The target was an ABM domain-containing protein.

Target sequence: MFARHVAVKLRPGTLAEFTRVMDNEILPWLRKQKGFLDAITLAVPGGREIVSVSFWDQEESAQVYNSMGYPEVLEILKKILAGTPQVRTFDVVSSTLQKVDLPKTVSSTGRGHRHGDSTTAADRAHRV

Starting binder sequence: SEETRARIRLLRRYLRRLEREDPGDRERIRIVREAIAALEAGEDIDAVFDRASDKYKAWFRSQ

Predicted starting complex, target first:
């Protein structure tokens, strides 16, 4: 699982407009992208700084969005933003978010989830 | 170039996944295939992705 971290400053007095555009236009479109899991957008209280983090099931999904989908997001937001957003990508190494659960069966370990490793009492009793 | 080859490898991985998991997603598959073919033909990277991005947004808006 991968995260896209986008940091940007808004033009003065545009937070309400940014929030409406995010909720009504960008997030609905983002939910349709292949491999999108979830997103959260944060604002500095009383400030103009925004951090938006989106979560993706695989690196390829995030990178195709970056190349083919994200330019539309920038075009929609161009008149609201003050400057060029800073984009960084991350591996998700720990999460308590339901839609961003690290899969135990298909994770980077490739051995599936810890079911076989944890071995319940029933599994041990079923040793044949 | 090395950048072009890296982008082709990424797009081919994405395409294989689309074809396996969403074979009915024919327009998205076509957009990705066309981008790969254009890169393989030596088209400018920025031009290929600008064109692909335009097709992507048009397709999503029609959904």
């Amino acid at each position: 699982m991968f995260a896209r971290h986008v940091a940007v400053k808004l033009r003065p007095g545009t937070l309400a407009e940014f929030t409406r555009v995010m909720d009504n236009e960008i997030l609905p479109w983002l939910r349709k992208q292949k491999g999108f899991l979830d997103a959260i957008t944060l604002a500095v209280p009383g400030g103009r700084e925004i951090v938006s983090v989106s979560f993706w099931d695989q690196e390829e999904s995030a990178q195709v969005y970056n190349s083919m989908g994200y330019p539309e997001v920038l075009e929609i937001l161009k008149k609201i933003l003050a400057g060029t957003p800073q984009v960084r990508t991350f591996d998700v190494v720990s999460s308590t978010l339901q839609k961003v659960d690290l899969p135990k069966t298909v994770s980077s370990t490739g051995r599936g989830h810890r079911h076989g490793d944890s071995t319940t009492a029933a599994d041990r009793a079923h040793r044949v | 170039s090395e950048e072009t080859r890296a982008r082709i490898r990424l797009l081919r991985r994405y395409l294989r996944r689309l074809e396996r998991e969403d074979p009915g997603d024919r327009e998205r598959i076509r957009i990705v295939r066309e981008a790969i073919a254009a890169l393989e033909a030596g088209e400018d990277i920025d031009a290929v992705f600008d064109r692909a991005s335009d097709k992507y947004k048009a397709w999503f808006r029609s959904q």

Every structure and binding outcome described here was predicted by computation rather than measured.

## Trial 1

The binder swaps p.Phe49Met and p.Phe60Asn were together predicted to weaken binding. Both removed aromatic rings from helix 3: Phe49 had rested against target Ser67 and Met68, and Phe60 against target Trp29, Lys32 and Gln33. The variant could not be placed reliably on the target, so lost hydrophobic packing was only a plausible cause. The starting design remained the current lead.

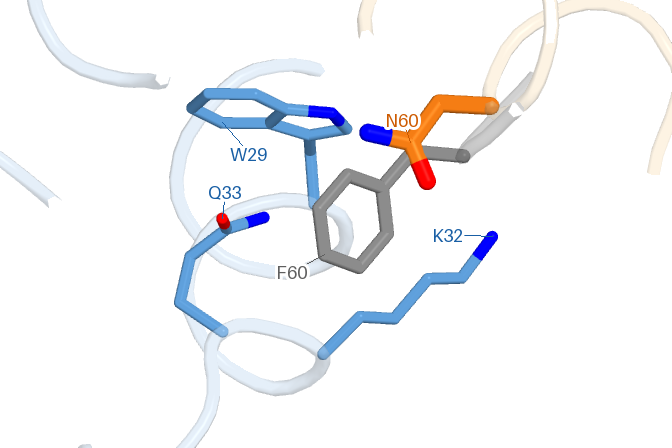
Binder swap p.Phe60Asn near target Trp29, Lys32 and Gln33, with the old side chain gray, the new one orange and target residues blue. Each close-up shows one of several predicted models, with close polar atoms joined by dashes; only those that persist from model to model count as bonds in the text.

## Trial 2

Combining p.Leu11Tyr, p.Tyr14Arg and p.Tyr56Ser was predicted to weaken binding greatly. Binder Leu11 had only grazed the target, but Tyr14, also in helix 1, had nestled among target Lys34, Glu60, Ser61 and Val64, while binder Tyr56 met target Met68. No dependable complex emerged, perhaps because neither flexible arginine nor small serine could replace a broad ring.

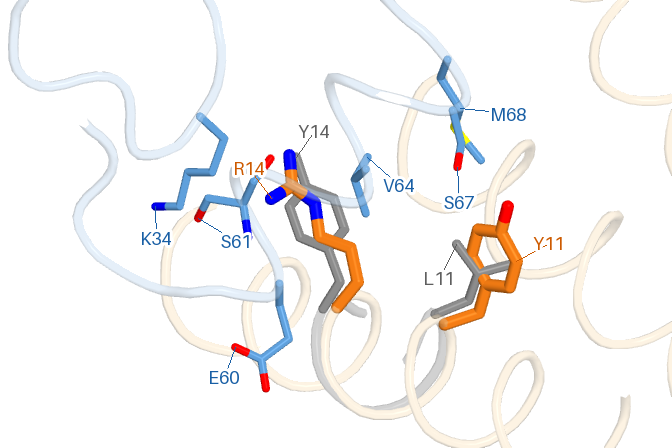
Binder swaps p.Tyr14Arg and p.Leu11Tyr near target Lys34, Glu60, Val64 and Met68.

## Trial 3

On its own, p.Lys57His was predicted to weaken binding. Binder Lys57, in helix 3, had formed a salt bridge with target Glu72. Histidine is shorter and mostly uncharged, so it probably could not sustain that pairing, although its contacts remained uncertain.

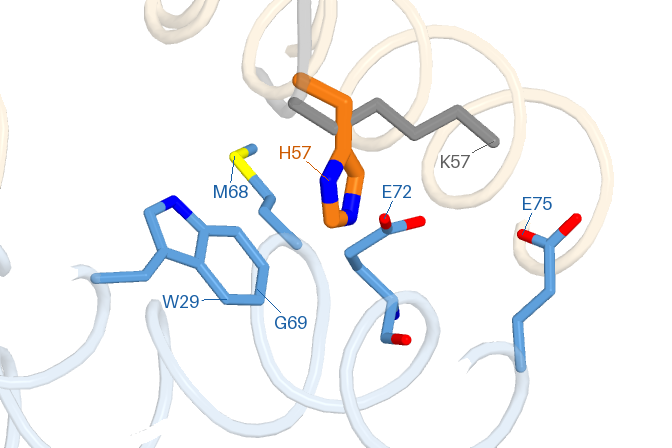
Binder swap p.Lys57His near target Trp29, Glu72 and Glu75.

## Trial 4

The swap p.Leu11Ile was predicted to strengthen binding, and this variant became the current lead. Leucine had brushed target Val64 and Met68, whereas isoleucine brushed only Val64. Elsewhere, binder Arg17 gained packing against target Lys34, and binder Arg28 gained a hydrogen bond to the backbone of target Lys32. The benefit may therefore have been indirect, through a small adjustment in fit.

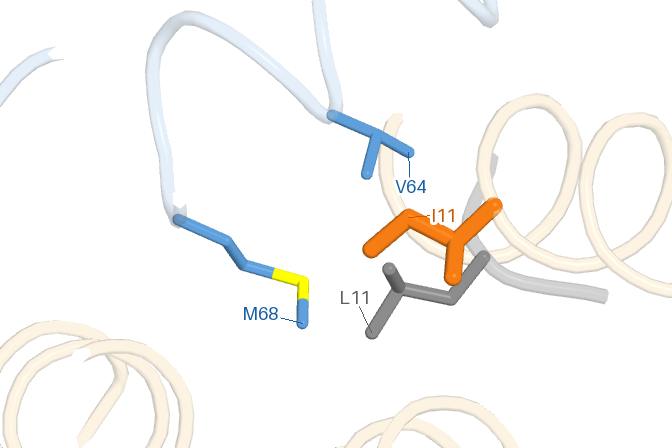
Binder swap p.Leu11Ile beside target Val64 and Met68.

## Trial 5

Together, p.Leu10Arg and p.Ile31Trp were predicted to weaken binding sharply. Binder Leu10, in helix 1, had lain against target Glu59, Glu60 and Gln63, while Ile31, in binder helix 2, had no consistent target contact. Despite the acidic residues available to arginine, no credible binding arrangement resulted. Either the loss of leucine packing or crowding by tryptophan could have been responsible.

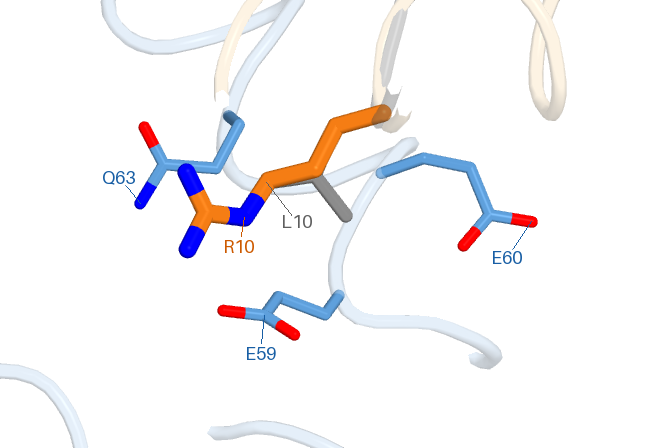
Binder swap p.Leu10Arg near target Glu59, Glu60 and Gln63.

## Trial 6

The swaps p.Arg13His, p.Tyr14Gln and p.Ala52Ile were predicted to weaken binding substantially. Binder Arg13 had formed a salt bridge with target Glu60, which binder Tyr14 also touched, and binder Ala52 had sat against target Met68. The new contacts were unresolved, leaving lost charge, lost ring surface and added bulk as possible causes.

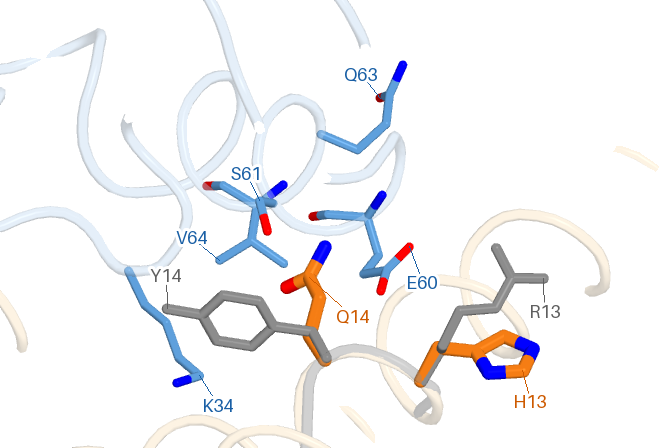
Binder swaps p.Tyr14Gln and p.Arg13His near target Lys34, Glu60, Ser61 and Val64.

## Trial 7

Introducing p.Ile11Phe, p.Tyr14Ser and p.Glu21Ser was predicted to weaken binding markedly. These swaps enlarged a peripheral side chain, removed the ring at binder position 14 and eliminated the carboxylate that had paired with target Lys34. Any of them might have contributed, since the variant had no trustworthy placement to examine.

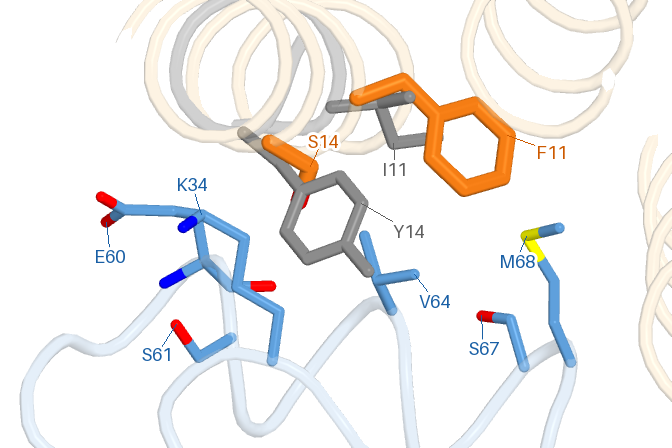
Binder swaps p.Tyr14Ser and p.Ile11Phe near target Lys34, Glu60, Val64 and Met68.

## Trial 8

With p.Arg13Asn, p.Tyr14Trp and p.Phe49Thr, binding was predicted to weaken greatly, and the interface became uncertain. Asparagine could not reproduce the salt bridge to target Glu60, and threonine offered target Met68 less surface than phenylalanine had. Keeping binder position 14 aromatic was insufficient in this combination, although tryptophan was never tested alone.

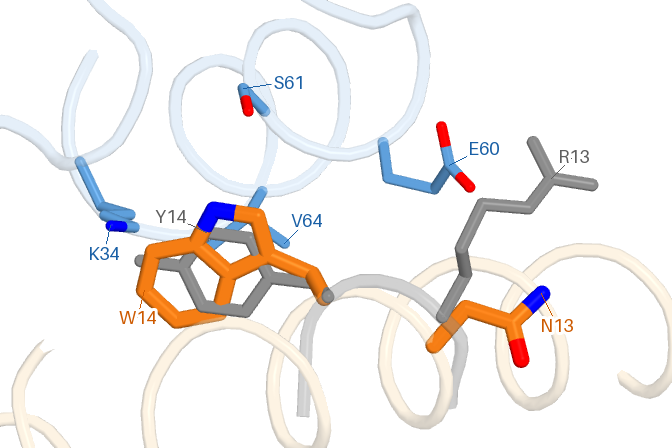
Binder swaps p.Tyr14Trp and p.Arg13Asn near target Lys34, Glu60, Ser61 and Val64.

## Trial 9

Pairing p.Arg7Glu with p.Ile11Leu was predicted to strengthen binding, and both entered the current lead. Binder Arg7 had only skimmed target Ser67, whereas the new glutamate formed a hydrogen bond with target Gln63. The restored leucine lightly touched target Val64 and Met68 again, and binder Tyr56 gained packing against target Gln33. Because this variant differed from the start only at position 7, Glu7 accounted for its advantage over that design, plausibly through the hydrogen bond.

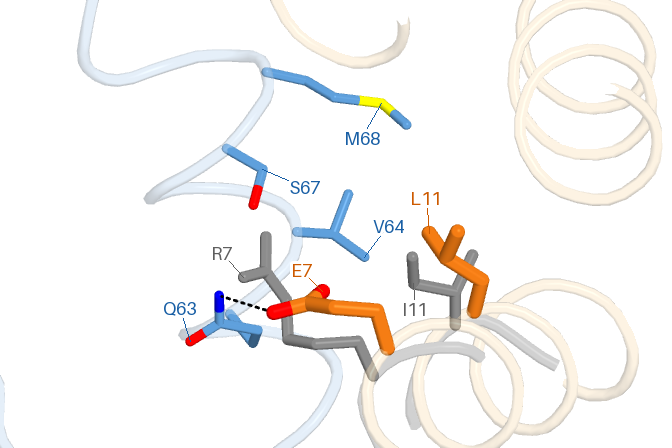
Binder swaps p.Arg7Glu and p.Ile11Leu near target Gln63, Val64, Ser67 and Met68.

## Trial 10

The single swap p.Leu10Thr was predicted to weaken binding and was not retained. Threonine kept contact with target Glu60 and Gln63 and added a hydrogen bond to the latter, but no longer packed against target Glu59. Binder Arg13 also lost its salt bridge to that glutamate. In this background, the losses may have outweighed the gains, which included packing of binder Arg17 against target Gln58 and binder Phe49 against target Arg124.

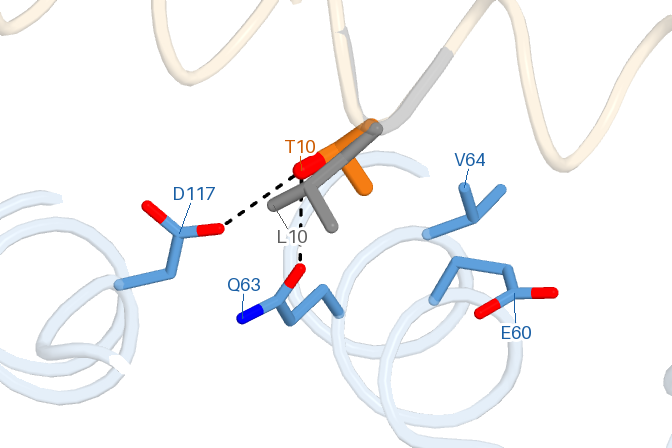
Binder swap p.Leu10Thr near target Glu60, Gln63 and Val64.

## Trial 11

By itself, p.Phe60Ile was predicted to weaken binding sharply. Isoleucine touched target Trp29 and Lys32, as phenylalanine had. Farther away, binder Leu10 and Arg13 lost their interactions with target Glu59, and binder Arg17 gained contact with target Gln58. Binder Ser53 exchanged packing against target Pro71 for a hydrogen bond to the backbone of target Met68. These mixed changes did not readily explain so large a decline.

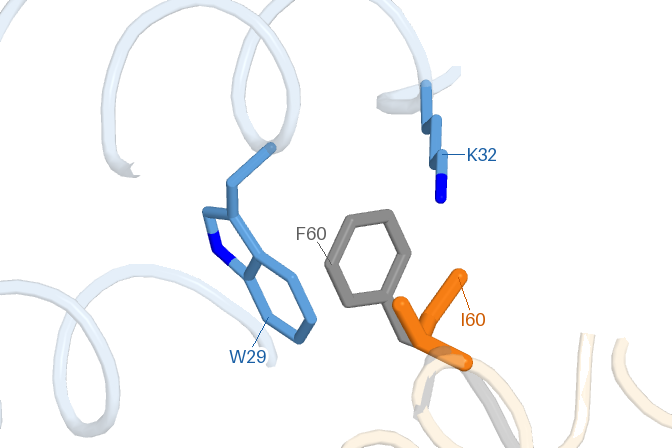
Binder swap p.Phe60Ile beside target Trp29 and Lys32.

## Trial 12

The pair p.Arg17Glu and p.Ala35Met was predicted to weaken binding severely, leaving no reliable complex. Although close to the positive target Lys34, binder Arg17 had formed salt bridges with target Asp57 and Glu60 and a hydrogen bond with target Ser61. Reversing its charge probably introduced repulsion. Enlarging binder Ala35, which had just reached target Met68, might also have contributed.

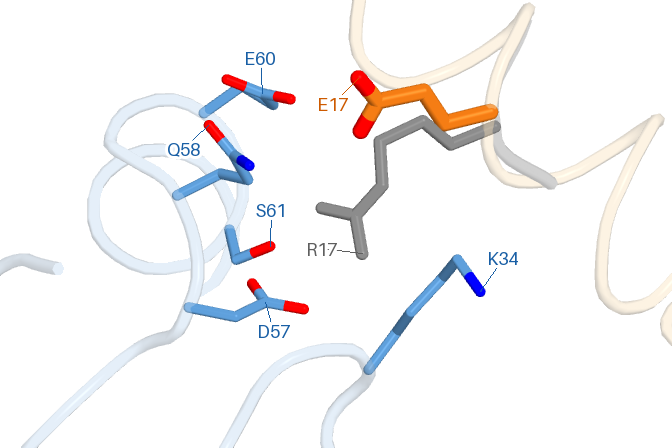
Binder swap p.Arg17Glu near target Lys34, Asp57, Glu60 and Ser61.

## Trial 13

Applied together, p.Glu7Arg, p.Ser53Val and p.Phe60Arg were predicted to weaken binding greatly. They removed the glutamate bonded to target Gln63, replaced a small serine beside target Met68 and Pro71 with a branched residue, and substituted a charge for the ring against target Trp29 and Lys32. The resulting geometry was uncertain, and the effects could not be separated.

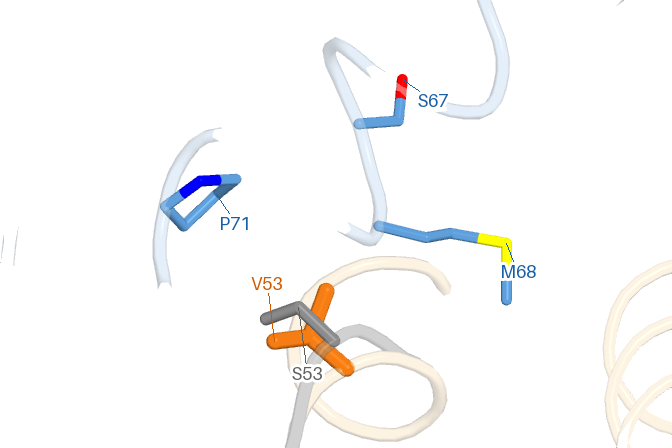
Binder swap p.Ser53Val near target Ser67, Met68 and Pro71.

## Trial 14

After p.Arg17Lys, p.Leu18Gln and p.Tyr56Pro, binding was predicted to weaken substantially, and new contacts could not be assigned. Binder Leu18 had leaned on target Lys34, while binder Tyr56 had spanned target Trp29, Gln33, Met68 and Gly69, with a hydrogen bond to the glutamine. Proline removed that ring and may have distorted helix 3. Lysine preserved the charge at position 17 but lacked arginine's hydrogen-bonding geometry.

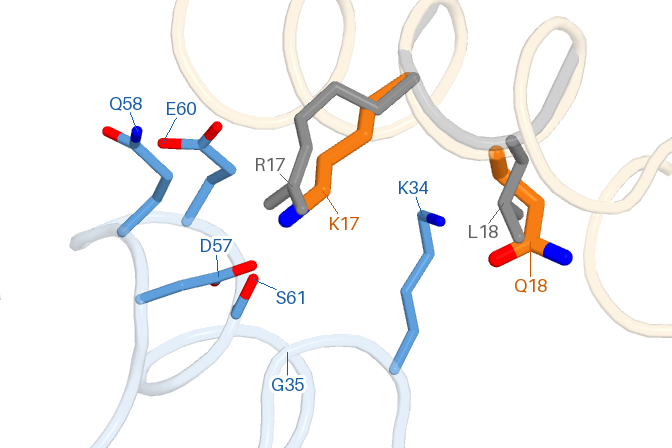
Binder swaps p.Arg17Lys and p.Leu18Gln near target Lys34, Asp57, Glu60 and Ser61.

## Trial 15

Combining p.Leu10Thr, p.Trp59Tyr and p.Phe60Ile was predicted to strengthen binding, and all three entered the current lead. Binder Thr10 formed a hydrogen bond with target Gln63, and binder Ile60 maintained packing against target Trp29 and Lys32. Neither residue at binder position 59 consistently touched the target. Binder Arg17 gained contact with target Gln58, but binder Arg13 lost its salt bridges and binder Ser53 left target Pro71.

The contacts did not explain why two individually unfavorable swaps succeeded here. Tyr59 may have altered how helix 3 settled, or the other two swaps may have complemented each other; no variant distinguished these possibilities.

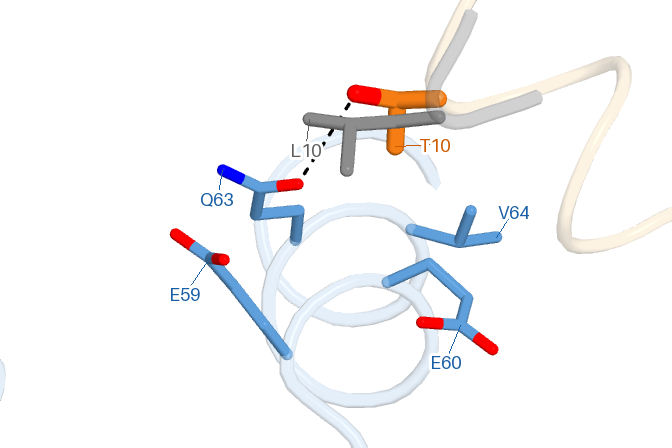
Binder swap p.Leu10Thr near target Glu59, Glu60, Gln63 and Val64.

## Trial 16

The swaps p.Asp22Val and p.Val48Ile were predicted to weaken binding markedly. Asp22, in a binder loop, had formed a salt bridge with target Lys34, whereas binder Val48 had no persistent target contact. Losing the charge pair was a plausible cause, but the variant's placement was unclear, and altered packing within the binder remained possible.

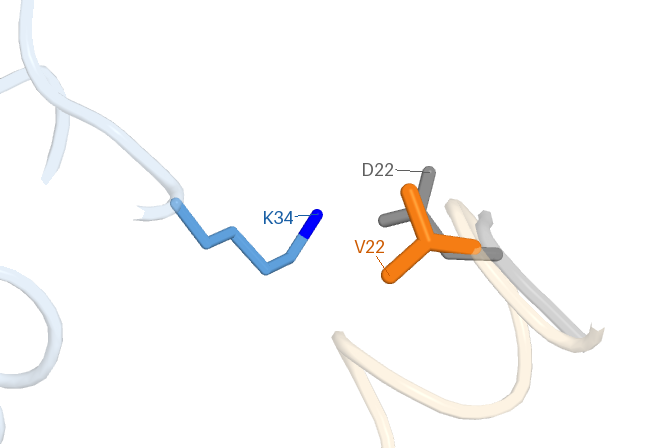
Binder swap p.Asp22Val beside target Lys34.

## The resulting design

The best design came from trial 15 and carried p.Arg7Glu, p.Leu10Thr, p.Trp59Tyr and p.Phe60Ile. Together, these swaps were predicted to strengthen binding greatly relative to the start.

Final binder sequence: SEETRAEIRTLRRYLRRLEREDPGDRERIRIVREAIAALEAGEDIDAVFDRASDKYKAYIRSQ

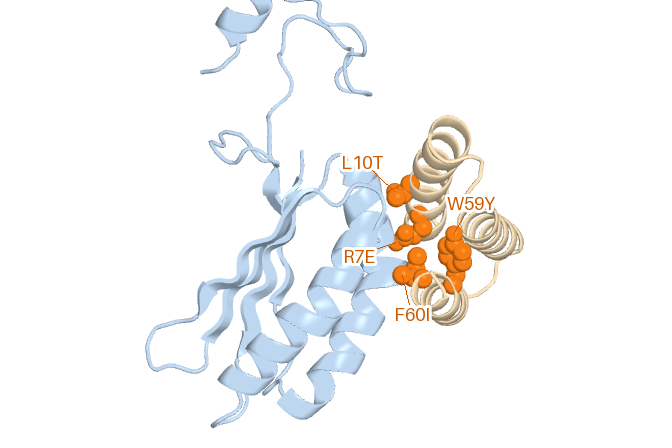
The final complex, with the target pale blue, the binder pale orange and side chains that differ from the start as orange spheres.

Along binder helix 1 and the following loop, the predictions favored complementary polar groups: Glu7 near target Gln63, Arg17 facing target Asp57 and Glu60, and acids at positions 21 and 22 facing target Lys34. Binder Tyr14 and Leu18 supplied packing. On helix 3, they favored aromatic Phe49 and Tyr56 and small residues at 52 and 53 around target Met68, a hydrophobic residue at 60 against target Trp29, and long, positive side chains at 57 and 61 toward target Glu72.

The predictions disfavored variants that removed the rings at binder positions 14, 49 or 56, removed or reversed the charges at 17, 21, 22 or 57, or put proline in helix 3, although most of that evidence came from combined swaps. Binder Thr10 and Ile60 were favored only together and alongside Tyr59, so neither was a predicted improvement on its own.